Q: A glutamate on one strand of the target meets all three CDR loops of the starting nanobody. What are the two proteins?

A: The target is a WYL domain-containing protein from Aeromonas, possibly just one domain, and the binder is a VHH. Structures and binding effects here are all computed predictions, not measurements.

Q: Take these sequences, numbered sequentially along each chain.

Target: MDVLAAICRAIHTKHPVAIRYHSMSSGKSERVIVPFTLIDTGLRWHVRDFDRKSSEFRDFVIMRIEALTLLDEDLKANERPDKDIQWTASLS

Starting binder: QVQLVESGGGLVRTGGSLRLSCAASGSGFIIDLVKWYRQAPGLQREWIATIYSDGSTDYASSVEGRFTGSRENEETVYLYLNNLEPEDTAVYYCEVLNWATNRLYWGQGTQVTVSS

This is the structural model for those sequences.
Amino acid sequence: MDVLAAICRAIHTKHPVAIRYHSMSSGKSERVIVPFTLIDTGLRWHVRDFDRKSSEFRDFVIMRIEALTLLDEDLKANERPDKDIQWTASLS
Amino acid sequence: QVQLVESGGGLVRTGGSLRLSCAASGSGFIIDLVKWYRQAPGLQREWIATIYSDGSTDYASSVEGRFTGSRENEETVYLYLNNLEPEDTAVYYCEVLNWATNRLYWGQGTQVTVSS
Repeated sequence: MDVLAAICRAIHTKHPVAIRYHSMSSGKSERVIVPFTLIDTGLRWHVRDFDRKSSEFRDFVIMRIEALTLLDEDLKANERPDKDIQWTASLS
Repeated sequence: QVQLVESGGGLVRTGGSLRLSCAASGSGFIIDLVKWYRQAPGLQREWIATIYSDGSTDYASSVEGRFTGSRENEETVYLYLNNLEPEDTAVYYCEVLNWATNRLYWGQGTQVTVSS
């Protein structure tokens, strides 16, 4: 499965996504994320999301997502992109 | 074909408690990520809990503080239902992600009925 395309679909359909992620600093992890935008840095694609495991808005590198599955569940109020102060500040 | 089996449901009074379990039929199936759902007659399916493979948990606001998920081992997960109310009456399902197959699996559910 093309991870970039699957993340794009999750953003448009407003679904959380379970991912298995390989971080350079912390190794492998399992997370449920609520993605809301893709970022093209010119070298790598990132996804900006709410990470349910850490309860923080985070960037993840698309190429480091080893597996994903879309989840059929509702979003929580604190997971909306307008709650992402770091992201909102960077846009201004 | 792997079949998940929910168990532990039954009839209980308001304020009572139950322990639900979720396990695969047969041995050797690894339960990585588990989500618990419930569905009452005439209502949409409701997500209620997630139990990660490392044992950490997340809950819907409707059950937080009353329900507790825990992992017995790689093959069995529990959901403890405490201080039950009639509104908790539903069929409870576990849905399991297995990373080796990258597939979701689910069972046929276990009925929980809470009487006043």

The first trial makes the binder substitutions Asp58→Ser, Asn98→Thr and Ala100→Glu. Of these, only Asp58 in CDR2 has a steady partner, target Lys76. What happens?

A: The predicted effect is neutral, so the starting design remains the current lead. None of the new residues holds a contact, suggesting that the salt bridge to Lys76 is dispensable.

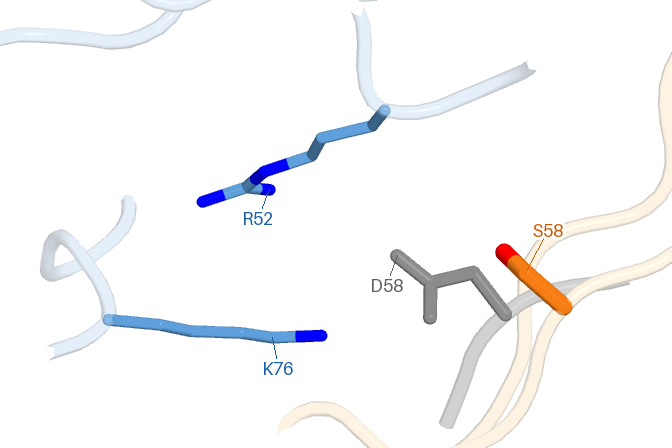
Asp58→Ser near target Arg52 and Lys76, with the old side chain gray, the new one orange and target residues blue. Each close-up shows one of several predicted models, with close polar atoms joined by dashes; only those that persist from model to model count as bonds in the text.

Q: Next come Asp32→Asn, Lys35→Arg and Asn102→Gly. In CDR1, Asp32 grazes that glutamate, target Glu30, while Lys35 lies against target Leu71 and pairs with Glu73. Asn102 in CDR3 hydrogen-bonds to target Thr69.

A: The predicted effect is strongly positive, and this becomes the current lead. Arg35 keeps both partners despite nearing target Arg52, and Gly102 bonds to Thr69 through its backbone. Asn32 may ease repulsion with Glu30, but no substitution is isolated.

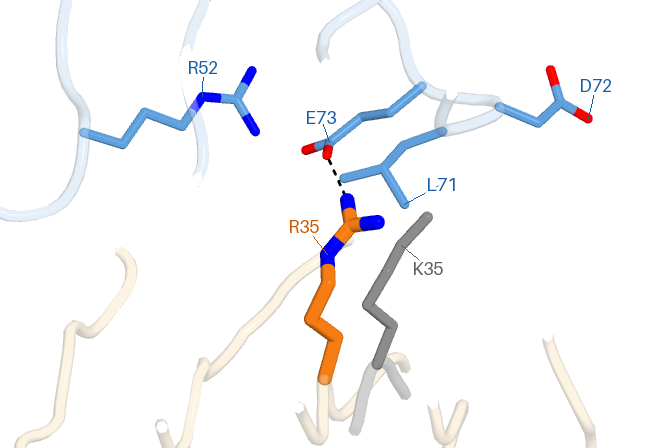
Lys35→Arg beside target Arg52, Leu71 and Glu73.

Q: What about Tyr52→His, Ser53→Thr and Asp54→Glu in CDR2? Tyr52 rests on target Glu30, Arg31 and Lys53, Ser53 hydrogen-bonds to Glu30, and Asp54 pairs with Lys53.

A: The predicted effect is strongly negative, with no reliable binding arrangement. Histidine may cover too little of the strand, though either other change could contribute.

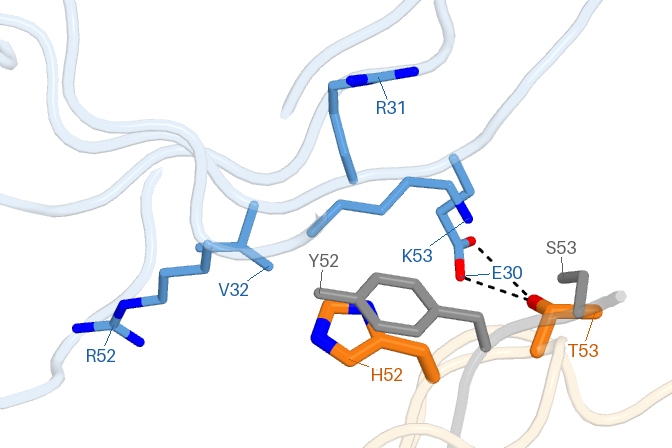
Tyr52→His and Ser53→Thr near target Glu30, Arg31 and Lys53.

Q: And Asn32→Lys, Leu33→Asn and Ser56→Lys? Asn32 brushes target Glu30, Leu33 leans on it, and Ser56 just reaches target Lys53.

A: These have a large negative predicted effect, leaving the binder's placement uncertain. Asn33 gives up nonpolar surface, and Lys56 may repel the target's lysine.

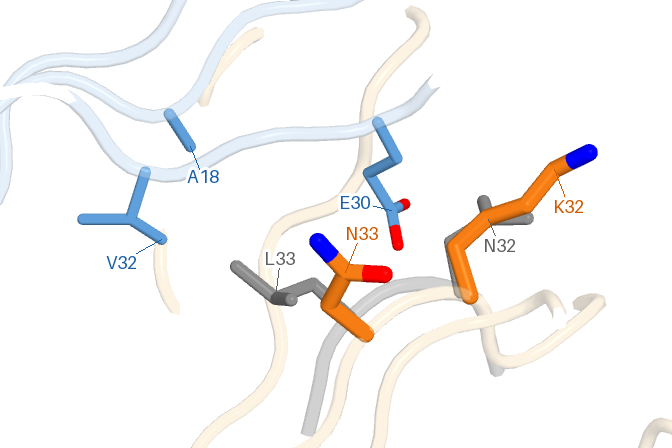
Leu33→Asn and Asn32→Lys, overlaid on the earlier pose near target Glu30 and Val32.

Q: Now Leu33→Arg, Arg35→Lys and Gly102→Val. The old residues meet target Glu30, the Leu71 and Glu73 pair, and Thr69, respectively.

A: Strongly negative is the prediction, and no dependable complex emerges. Arginine may be too bulky at 33 despite the nearby acid, or valine may strain the CDR3 loop.

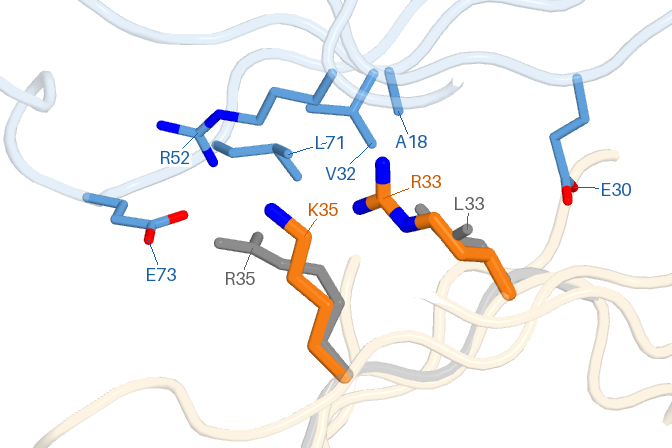
Leu33→Arg and Arg35→Lys, overlaid on the earlier pose near target Glu30, Leu71 and Glu73.

Q: How do Leu33→Gly, Arg35→Lys and Tyr52→His fare? Leu33 and Tyr52 both press on target Glu30, and Arg35 pairs with target Glu73.

A: The predicted effect is sharply negative, without a trustworthy pose. Shrinking two side chains around Glu30 probably removes much of the packing there.

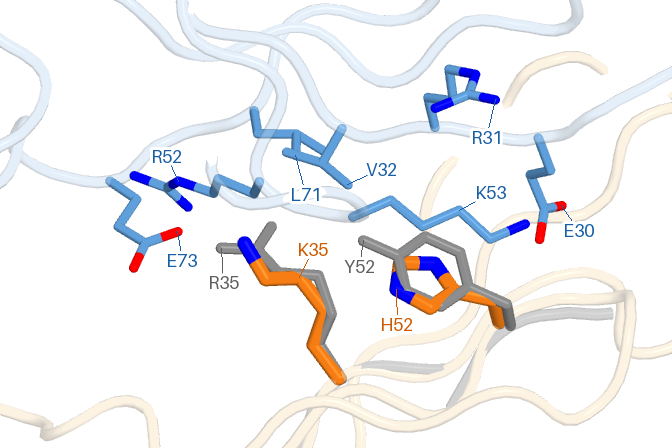
Tyr52→His and Arg35→Lys, overlaid on the earlier pose near target Glu30, Arg31 and Glu73.

Q: Consider Asp54→Gln, Ser56→Asp and Trp99→Tyr. The first two sit by target Lys53. Trp99 in CDR3 covers target Ala18, Ile19, Arg20, Ala67 and Leu68, and hydrogen-bonds to Glu30.

A: The predicted effect is heavily negative, and the docking becomes uncertain. Tyrosine probably cannot fill the broad patch under tryptophan's two rings, and Gln54 also forfeits a charge pair.

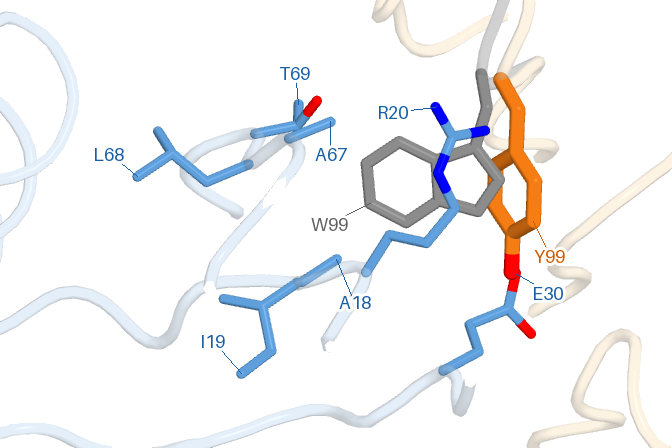
Trp99→Tyr, overlaid on the earlier pose near target Ala18, Arg20, Glu30 and Ala67.

Q: What of Tyr52→Trp, Glu95→Arg and Leu97→Thr? Tyr52 lies along target Glu30 and Arg31. In CDR3, Glu95 skims target Leu71 and Leu97 contacts Thr69.

A: A large negative effect is predicted, with no settled pose. Tryptophan may not fit tyrosine's place, and Arg95 could repel the binder's own Arg35.

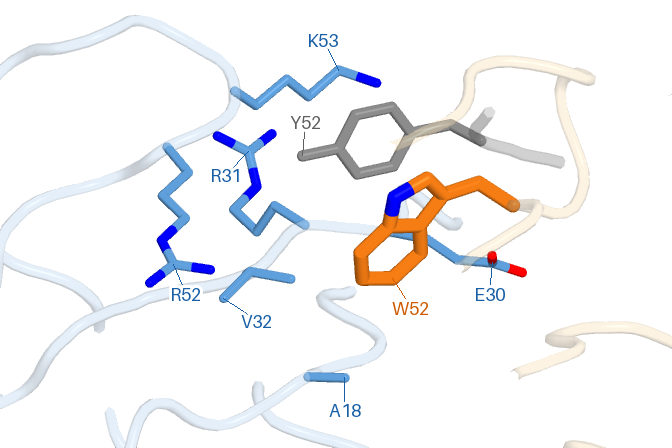
Tyr52→Trp near target Glu30, Arg31, Val32 and Lys53.

Q: Then Asn32→Asp, Arg35→Lys and Leu104→Phe? Asn32 borders target Glu30, Arg35 bridges to Glu73, and Leu104 in CDR3 sits on target Thr69 and Leu71.

A: The prediction is strongly negative, and the complex is unresolved. Two of these undo parts of the earlier gain, so Asn32, Arg35 or both may matter.

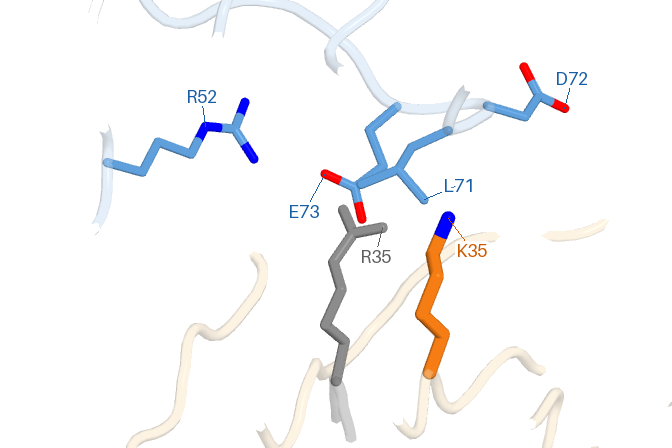
Arg35→Lys near target Leu71, Asp72 and Glu73.

Q: Suppose Arg35→Lys and Leu104→Phe come with Arg103→Glu instead. Arg103 has no lasting target contact.

A: Again the predicted effect is strongly negative, with no credible pose. Every return to Lys35 has fared badly, hinting that arginine's broader charged group suits target Glu73. Still, lysine works in the starting pose and is never restored alone.

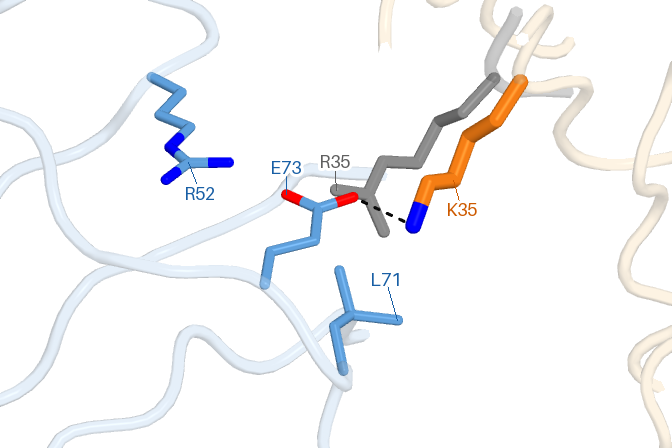
Arg35→Lys near target Arg52, Leu71 and Glu73.

Q: What follows from Ile31→Met, Asp58→Ser and Arg103→Glu? Only Asp58 reaches the target, faintly, at Arg52.

A: The predicted effect is positive, giving a new current lead. Ser58 grazes target Arg52 and Lys53, while Met31 and Glu103 hold no contacts. Gly102 loses its hydrogen bond, but in the framework Tyr37 gains packing on target Glu73, Glu46 pairs with Lys76, and Trp47 meets Arg52. The gain may be indirect, since Ser58 brought none in the first trial.

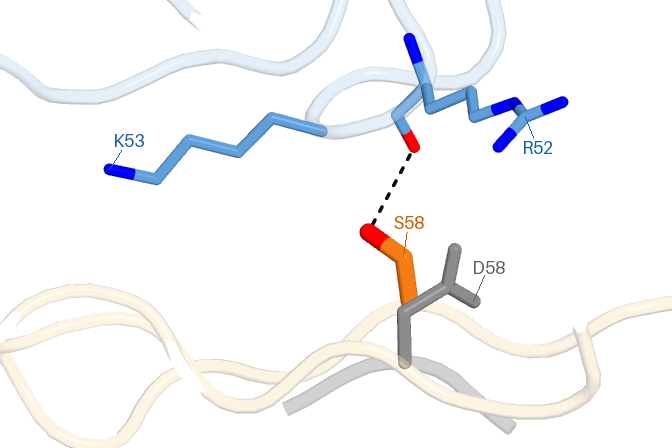
Asp58→Ser near target Arg52 and Lys53.

Q: Next are Ser53→Thr, Leu97→Phe and Gly102→Asn. Ser53 bonds to target Glu30 through backbone and side chain. Leu97 rests on target Thr69, which Gly102 hardly touches.

A: This time the predicted effect is negative. The binder shifts: Phe97 spreads over target Ala67, Leu68 and Thr69, Asn102 meets Ala67, and Thr53 loses the backbone bond. Arg35 trades its Glu73 salt bridge for hydrogen bonds to target Thr69 and Leu70, probably a poor exchange.

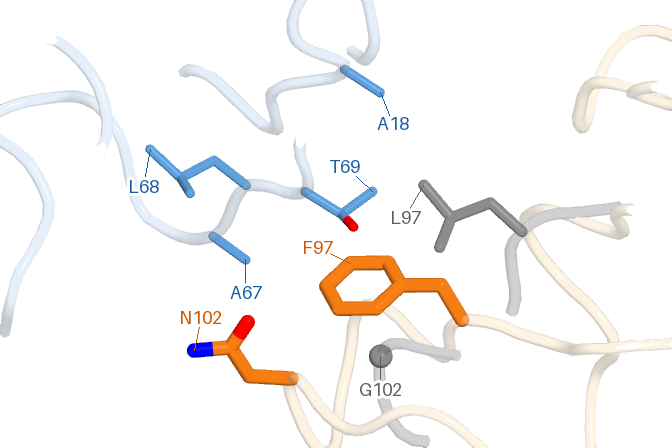
Leu97→Phe and Gly102→Asn near target Ala67, Leu68 and Thr69.

Q: And Ser53→Thr and Leu97→Phe with Leu104→Phe? Leu104 covers target Thr69 and Leu71.

A: The predicted effect is positive, and this takes over as the current lead. Thr53 keeps both bonds to target Glu30, the phenylalanines retain the leucines' partners, and Arg35 no longer sits close to target Arg52. The rings may cover the strand more fully. The previous setback therefore seems tied to Asn102 or the absence of Phe104, and Phe104 alone cannot explain the earlier losses.

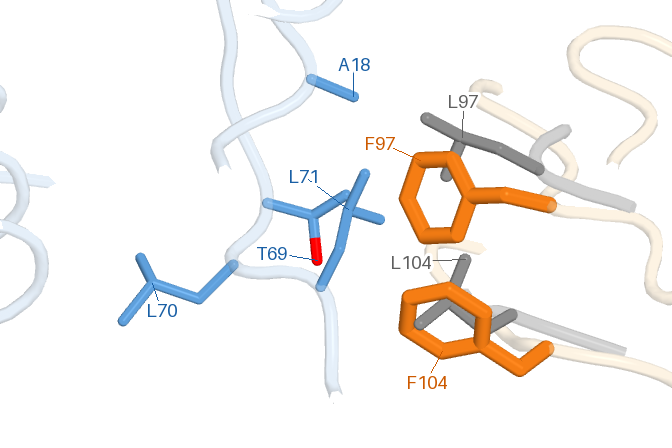
Leu104→Phe and Leu97→Phe near target Thr69, Leu70 and Leu71.

Q: What about Tyr52→Leu, Phe97→Gln and Phe104→Met? Tyr52 spans target Glu30 through Val32 and bonds to the Lys53 backbone. Both phenylalanines lie on target Thr69.

A: Together they have a strongly negative predicted effect. Leu52 keeps only Glu30 and Arg31, Gln97 hydrogen-bonds to Thr69, and Met104 loses steady contact. The binder moves, breaking Arg35's salt bridge and bringing Asp54 near target Glu30. Losing three rings probably loosens the fit.

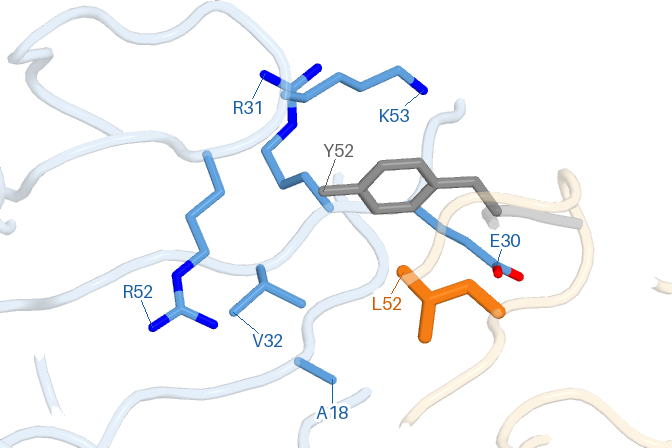
Tyr52→Leu near target Glu30, Arg31, Val32 and Lys53.

Q: How about Ser56→Thr, Ser58→Thr and Phe97→Tyr? Ser56 brushes target Lys53, Ser58 sits against Arg52, and Phe97 against Thr69.

A: The effect is predicted to be negative. Thr56 packs against Lys53 and Tyr97 keeps Thr69, but Thr58 only skims Arg52 and Lys53. The three framework contacts gained earlier disappear, perhaps because the added bulk nudges that face away.

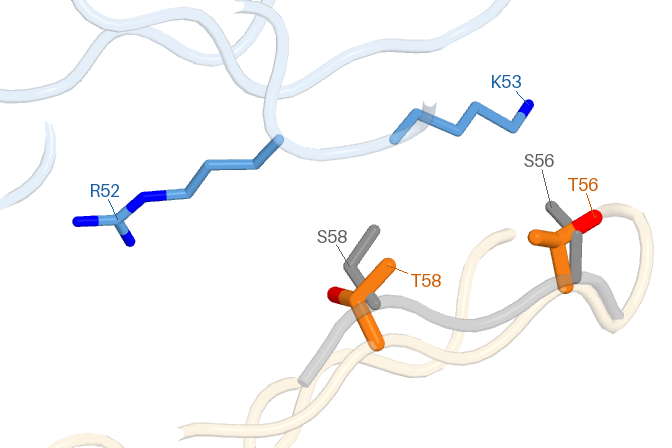
Ser58→Thr and Ser56→Thr near target Arg52 and Lys53.

Q: And Leu33→Tyr, Tyr52→Ile and Ser58→Asp? Leu33 and Tyr52 share target Glu30 and Val32, and Ser58 contacts target Arg52.

A: The predicted effect is strongly negative, with no convincing placement. Tyr33 may crowd the strand, while Ile52 lacks tyrosine's ring and hydroxyl.

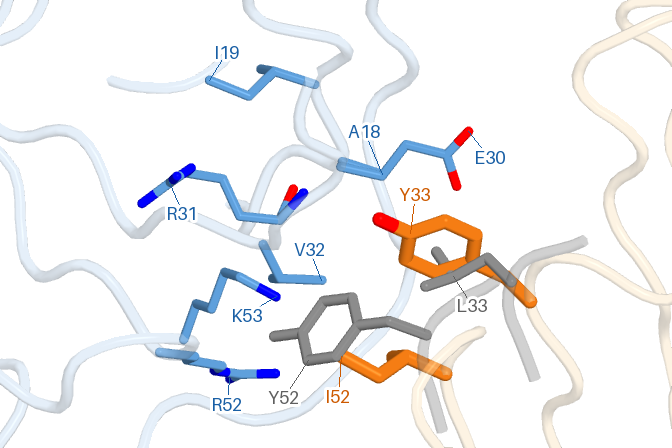
Leu33→Tyr and Tyr52→Ile near target Glu30, Arg31 and Val32.

Q: Which design is best overall?

A: The one that adds Thr53, Phe97 and Phe104 to the earlier Asn32, Arg35, Gly102, Met31, Ser58 and Glu103. It is predicted to bind far better than the start, with a confidently modelled interface.

Final binder: QVQLVESGGGLVRTGGSLRLSCAASGSGFIMNLVRWYRQAPGLQREWIATIYTDGSTSYASSVEGRFTGSRENEETVYLYLNNLEPEDTAVYYCEVFNWATGEFYWGQGTQVTVSS

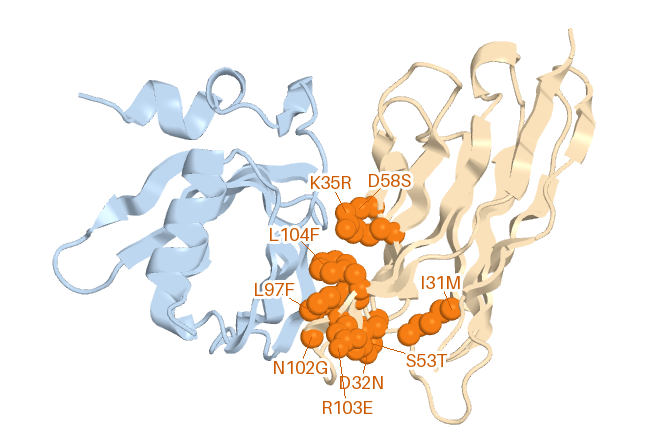
The final complex, with the target pale blue, the binder pale orange and side chains that differ from the start as orange spheres.

Q: What does this target want from a binder?

A: The predictions favor surrounding target Glu30 with a nonpolar Leu33, an aromatic Tyr52, a small hydroxyl side chain at 53, and Trp99, which also covers the patch around target Ala18 and Ala67. They favor phenylalanines at 97 and 104 over target Thr69, with small residues at 58 and 102. Complementary charges line the site: binder Arg35 with target Glu73, Arg45 with Asp72, Glu46 with Lys76, and Asp54 with Lys53.

They disfavor replacing binder Leu33, Tyr52 or Trp99, returning to Lys35, or enlarging Gly102. Because every substitution comes with others, these preferences are inferred from combinations.